# Designing a minibinder for a HEPN domain-containing protein

The target is a HEPN domain-containing protein from the Bacteroidota/Chlorobiota group.

Target sequence: MNRSDLQKISKIRLKEARELLHTGNYNGAYYLCGYAIECALKSCIAKKTNKYDFPDKKLANKSFTHELRTLMDIAGLSVQFENEKSTNVNFSAKWLVVKDWNEDSRYEFHDKNKAENMYNAIASRNGILKWIKQHW

Starting binder: SDKGLTPEQKKAKKEMDKTMKEAEKLIKKLDKGDKKAIKEAIKIKKKAAKQLKKFQELGKNPSIEDLIENVEALKLLVRHLKQKKEELENQ

Modelled complex:
Amino acid sequence: MNRSDLQKISKIRLKEARELLHTGNYNGAYYLCGYAIECALKSCIAKKTNKYDFPDKKLANKSFTHELRTLMDIAGLSVQFENEKSTNVNFSAKWLVVKDWNEDSRYEFHDKNKAENMYNAIASRNGILKWIKQHW
Amino acid sequence: SDKGLTPEQKKAKKEMDKTMKEAEKLIKKLDKGDKKAIKEAIKIKKKAAKQLKKFQELGKNPSIEDLIENVEALKLLVRHLKQKKEELENQ
């Protein structure tokens, strides 16, 4: 799966999350929001590699994580991310919402307030996904 | 300098930025299980609610886009703070 495919999947997952949110399916909406960000970060990781392959087995193994902050580091975005957090209180606020998502989120219950807050943090005009797209 | 904002709108933006920074610190404490932060979280939620109401009263002009982003972020943090408070209370 290449960089372009991961970008497309990220957009698809966000659209699906929005539909689930609108139909009251808050657990699915919350989970797919996080998956949209994960795919976007994985496309940034693919950008660092040859456009046809992951670079090696060690990088591929590191990229199996669902920890969004760890994927940010693997993508080489840590300096830019920490700078944005420190200079933009609006971005920092949105990240505090997004950072709680991890692989265990698929096994937890998420209410309307939590799912809407997650969606707004990533999909808003200057949300987390838009920031990632500047680098993918 | 926010040339498109009135002096009252500039003041409101500055107050919201400060409240958001305070809320972020409290969320980090709640994430660590610090139940002492619950009482402070209630105070910050009330403070933020007053600021959001004051913003609604300021009306609209062409230069409020940056204020709208602050309002969106403040609402997002208040909802997240409420969520974290409730999760800690239910442990």

All structures and binding outcomes here are computed predictions, not measurements.

## D17L+E65L+E69G

With D17L+E65L+E69G, the predicted complex stays about as strong, and the starting design remains the incumbent. The binder's third helix gives up Glu65's salt bridge to target Arg125 and Glu69's hydrogen bond to target Asn126, so these loop contacts seem dispensable. Leu17, like the aspartate before it, only grazes target Val89.

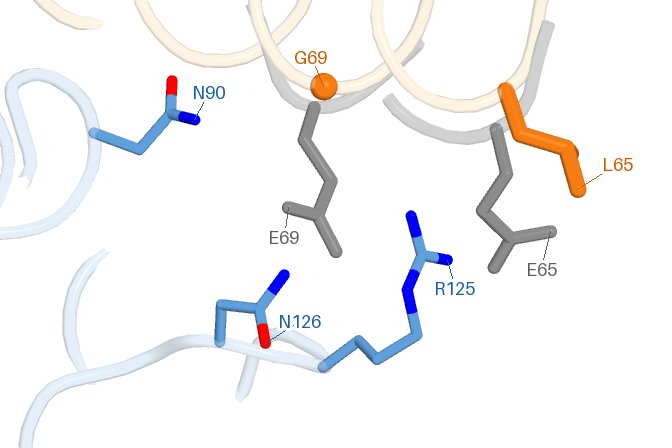
E69G and E65L near target Asn90, Arg125 and Asn126, with old side chains gray, new ones orange and target residues blue. These views use one predicted model apiece and draw its polar contacts as dashes; the description keeps to bonds found in a majority of the models.

## K21T+E69D+L76F

K21T+E69D+L76F yields a binder predicted to grip far less firmly than the incumbent. No reliable pose emerges, so the cause is uncertain. Binder Leu76 ordinarily nestles against target Lys94, Val97 and Ala121, where an aromatic ring may be too bulky.

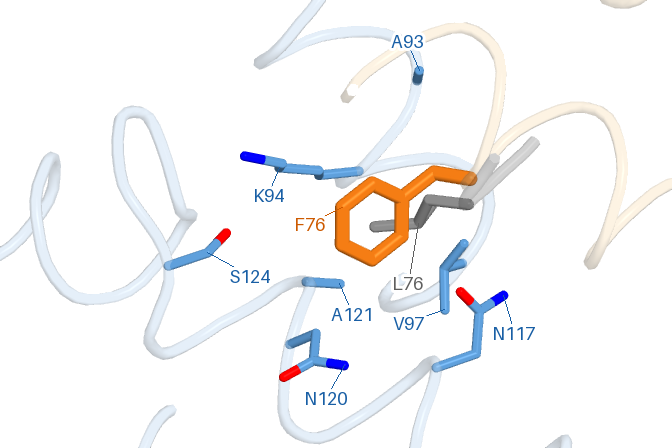
L76F beside target Lys94, Val97 and Ala121.

## D17S+K21P+E72N+L76F

In this variant, D17S+K21P+E72N+L76F sharply reduces predicted binding. Again the model cannot place the binder with confidence. Phe76 recurs, but Pro21 could also disrupt the binder's first helix.

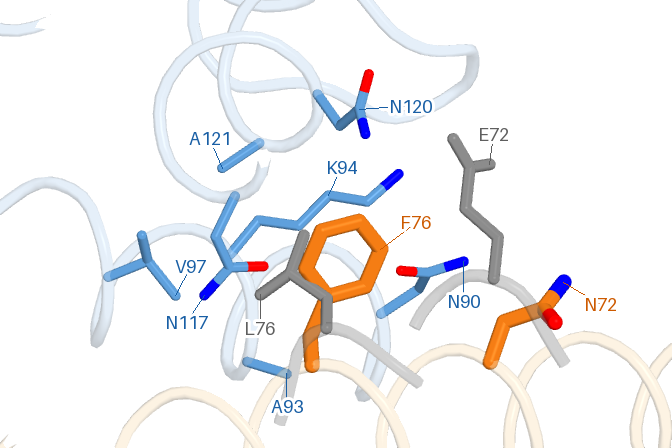
L76F and E72N near target Lys94, Val97 and Ala121.

## D17S+L76Y+H80F

Owing to D17S+L76Y+H80F, the modelled complex weakens greatly and has no dependable pose. Besides putting another ring at position 76, this variant removes binder His80, which lies against target Leu96 and Val97 and hydrogen-bonds to the Leu96 backbone. A phenylalanine side chain cannot make that bond.

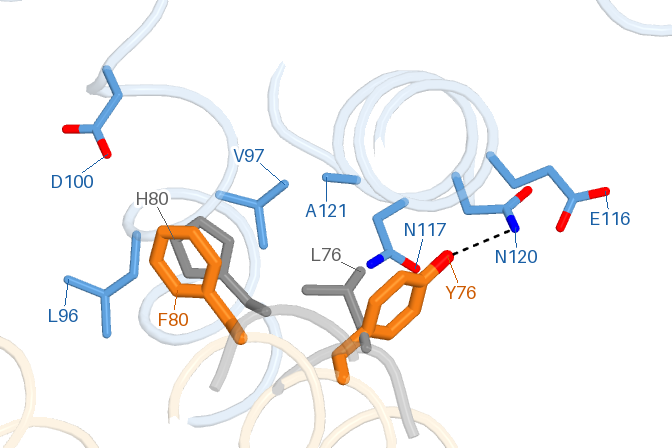
L76Y and H80F near target Leu96, Val97 and Asn117.

## E69A+R79H+H80I

E69A+R79H+H80I gives a binder expected to hold the target much less firmly than the incumbent. No trustworthy pose is found, although binder Leu76 is intact. Since an earlier variant tolerates losing Glu69, suspicion falls on replacing His80 or Arg79, which rests on target Asn113 and Asn117.

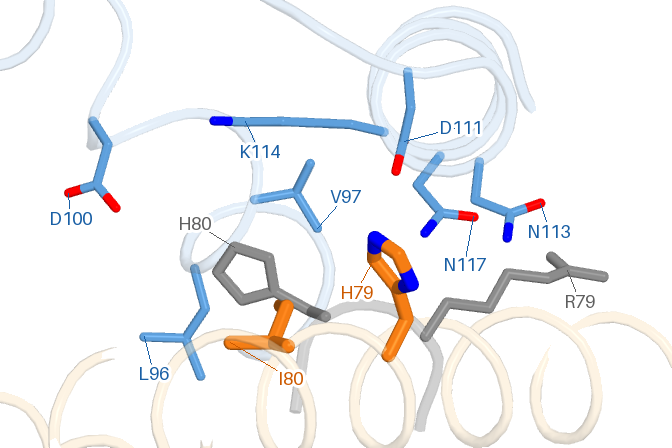
H80I and R79H near target Leu96, Val97, Asn113 and Asn117.

## D17R+E69N+N70T+R79Q

Here D17R+E69N+N70T+R79Q reduces predicted binding. Binder Arg17 gains packing on target Val89, but Asn69 loses the hydrogen bond to target Asn126, and Gln79 keeps target Asn117 while losing Asn113. These modest differences do not clearly explain the decline.

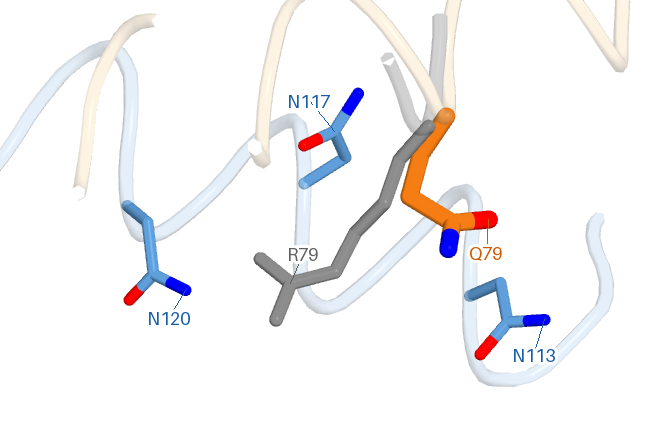
R79Q beside target Asn113, Asn117 and Asn120.

## D17E+N70T+L76I+R79N

Owing to D17E+N70T+L76I+R79N, the predicted complex strengthens, and this variant becomes the incumbent. Binder Glu17 reaches target Val89. Ile76 trades target Val97 for Asn120 while keeping Lys94, Ala121 and a backbone hydrogen bond to Asn117. Binder Asn79 retains target Asn117, and Thr70 only brushes target Asn90. Isoleucine's branched shape may fit well here, but no change is tested alone.

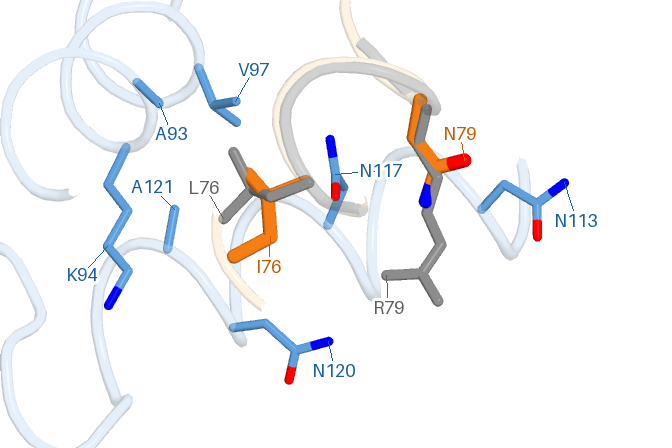
L76I and R79N near target Lys94, Asn117, Asn120 and Ala121.

## E69S+I76L+H80I

E69S+I76L+H80I yields a binder predicted to grip far less firmly than the incumbent. Binder Ile80 keeps only target Val97, forfeiting histidine's packing on Leu96 and its hydrogen bonds to the Leu96 backbone and Asp100. Ser69 bonds to target Asn90 and Asn126, and Leu76 is the starting residue, so losing His80 is the likeliest cause.

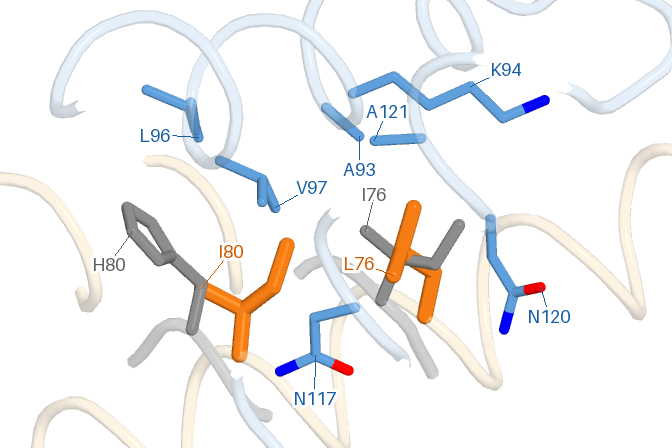
I76L and H80I near target Leu96, Val97 and Asn117.

## E17L+M20Q+E69V

In this binder, E17L+M20Q+E69V greatly reduces computed binding. Leu17 lets go of target Val89, although Gln20 still touches it and bonds to its backbone. Binder Val69 moves from target Asn126 to Asn90, and Ile76 slips off target Ala121. Slightly altered seating may contribute, but the contacts hardly explain so large a drop.

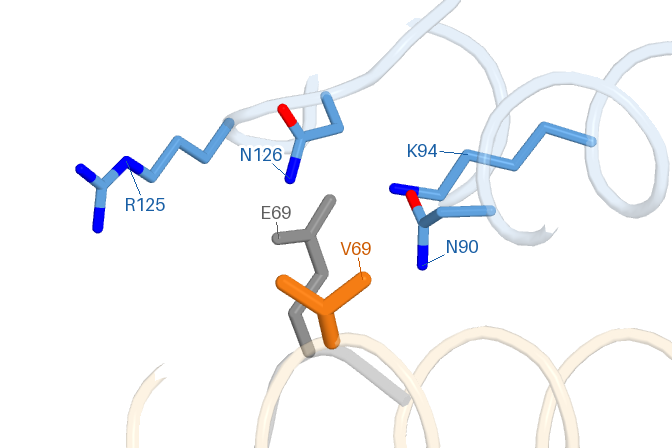
E69V near target Asn90, Arg125 and Asn126.

## K3S+I27V+Q56D

With K3S+I27V+Q56D, the modelled complex strengthens, making this the incumbent. None of the new side chains steadily touches the target, and of the old ones only Ile27 grazes target Leu96. The pose shifts: binder Ile44 meets target Ser92, Ala93 and Leu96, while binder Glu17 and Met20 leave target Val89. The benefit appears indirect.

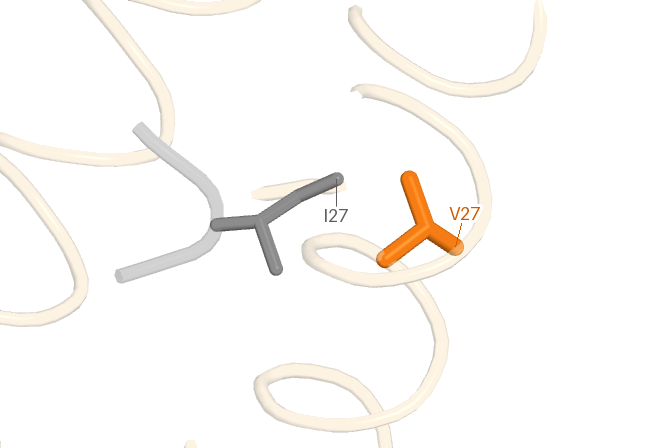
I27V, with the old binder laid onto the new pose and no target residue close enough to draw.

## M16I+S63G+L74F

M16I+S63G+L74F yields a binder predicted to grip more firmly than the incumbent, which it replaces. These positions make no steady target contact before or after, yet the pose shifts again. Binder Ile44 disengages, Glu17 and Met20 return to target Val89, and Glu24 regains a hydrogen bond to target Ser92. The changes may adjust how the binder's helices pack together.

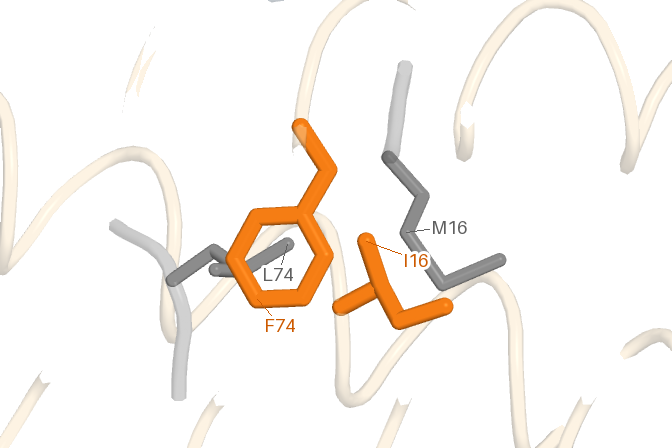
M16I and L74F, with the old binder laid onto the new pose and no target residue within drawing range.

## K21P+K75Y+K84N

In this variant, K21P+K75Y+K84N lowers predicted binding. Binder Asn84, shorter and uncharged, loses lysine's salt bridge to target Asp100, while Tyr75 makes no steady contact. The pose shifts and binder Glu17 and Met20 leave target Val89, perhaps because Pro21 distorts their helix.

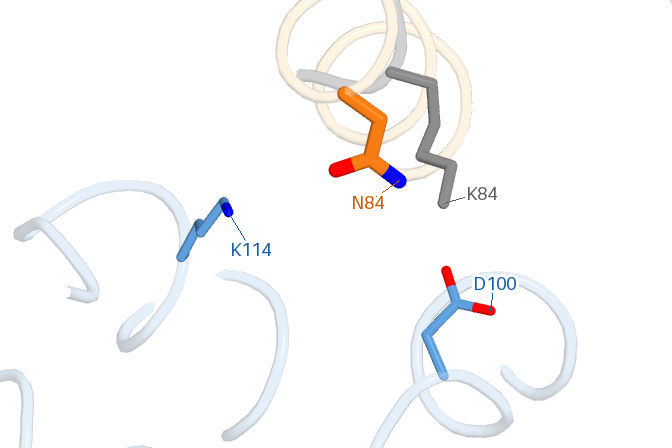
K84N beside target Asp100 and Lys114.

## E17D+M20P+E24V

Owing to E17D+M20P+E24V, the predicted complex weakens greatly. Binder Asp17 and Pro20 both miss target Val89. In a shifted pose, Val24 touches that residue instead, but cannot reproduce glutamate's hydrogen bonds to target Ser92 and the Ala93 backbone. Lost bonds and a proline within the helix could both contribute.

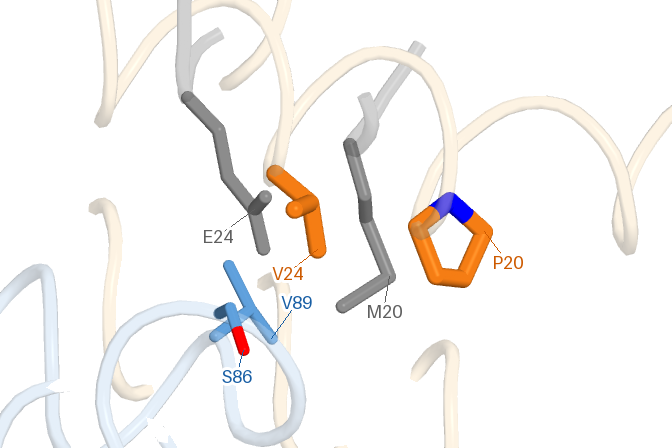
E24V and M20P near target Ser86 and Val89, with the old binder laid onto the new pose.

## K45L+E69V+H80I

K45L+E69V+H80I produces a binder expected to hold far less firmly than the incumbent. The pose is too uncertain to read. Binder Lys45 has no steady target contact to lose, whereas replacing His80 again removes a partner for target Leu96 and Asp100. Val69 also appears in an earlier poor variant, so it may share responsibility.

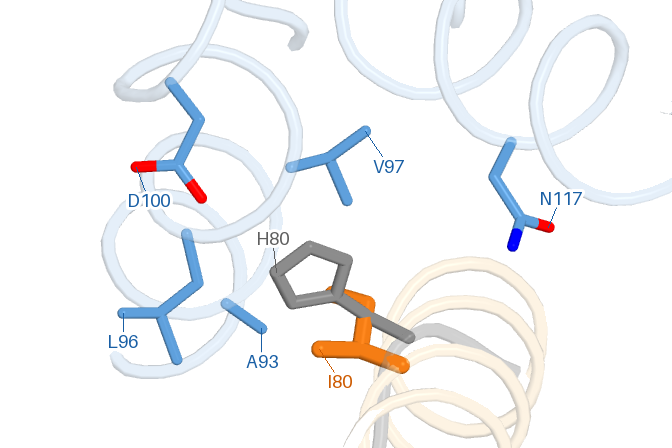
H80I near target Leu96, Val97 and Asp100.

## D31S+A73F+I76Y

In this binder, D31S+A73F+I76Y sharply reduces predicted binding. As the pose shifts, Phe73 takes over target Lys94 and Ala121 from position 76, and Tyr76 moves toward target Asn113 and Lys114. Binder Ser31 bonds to target Ser92 instead of forming a salt bridge with Lys99. The rings make fresh contacts but seem to push the helix out of register.

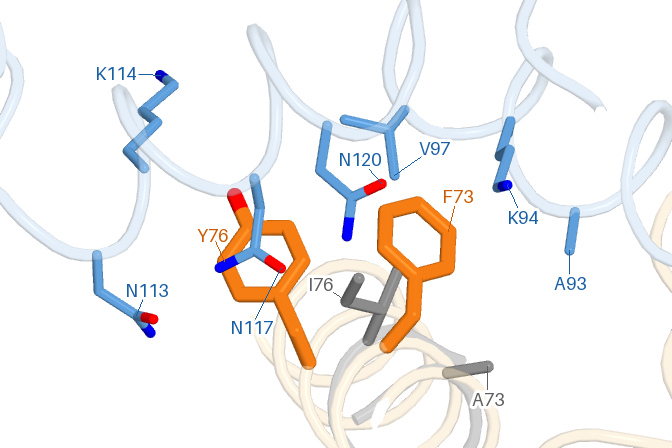
I76Y and A73F near target Lys94, Val97, Lys114 and Asn117, with the old binder laid onto the new pose.

## K28R+E72R+I76V+E87H

With K28R+E72R+I76V+E87H, the computed complex weakens. Binder Arg72 and His87 lose the glutamates' salt bridges to target Lys94 and Lys114, respectively, and the smaller Val76 touches only target Asn117. A new bond from binder Arg28 to the target's Ser86 backbone apparently does not compensate.

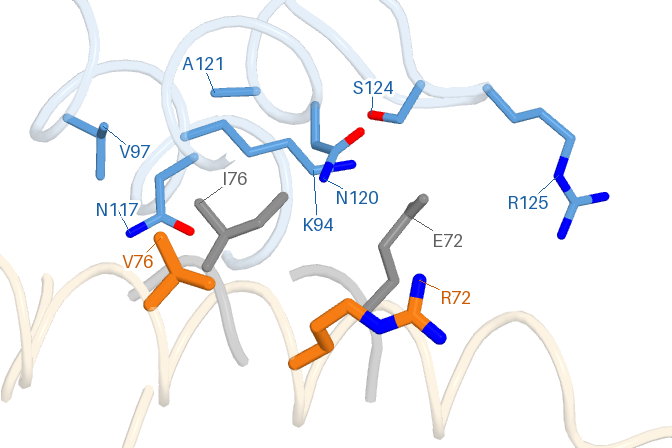
I76V and E72R near target Lys94, Asn117 and Ala121.

## The final design and what the target favors

The best design carries D17E+N70T+L76I+R79N, K3S+I27V+Q56D and M16I+S63G+L74F. It is predicted to bind far better than the start, with a confidently modelled interface.

Final binder: SDSGLTPEQKKAKKEIEKTMKEAEKLVKKLDKGDKKAIKEAIKIKKKAAKQLKKFDELGKNPGIEDLIETVEAFKILVNHLKQKKEELENQ

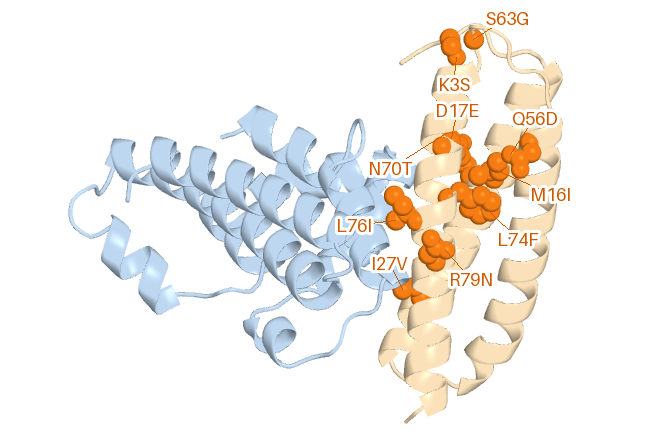
The final complex, with the target pale blue, the binder pale orange and side chains that differ from the start as orange spheres.

The predictions favor a third helix with a medium-sized aliphatic residue at position 76, isoleucine in the best design, against target Lys94, Asn120 and Ala121. They also favor His80, which combines packing on target Leu96 and Val97 with hydrogen bonding. Every variant replacing it fares far worse, although always alongside other changes.

Around this center, the favored design pairs binder Glu72, Lys84, Glu87 and Asp31 with target Lys94, Asp100, Lys114 and Lys99, respectively. Its small Ala73 and hydrogen-bonding Thr70 meet target Asn90. On the first helix, the longer side chains of Glu17 and Met20 cover target Val89, while Glu24 bonds to target Ser92 and the Ala93 backbone.

The predictions disfavor variants with aromatic rings at binder positions 73 or 76, prolines in the first helix, or broken salt bridges to the target's lysines and Asp100. Contacts with the target's Arg125 and Asn126 loop look less essential, and positions outside the interface are worth exploring because they can alter the modelled pose.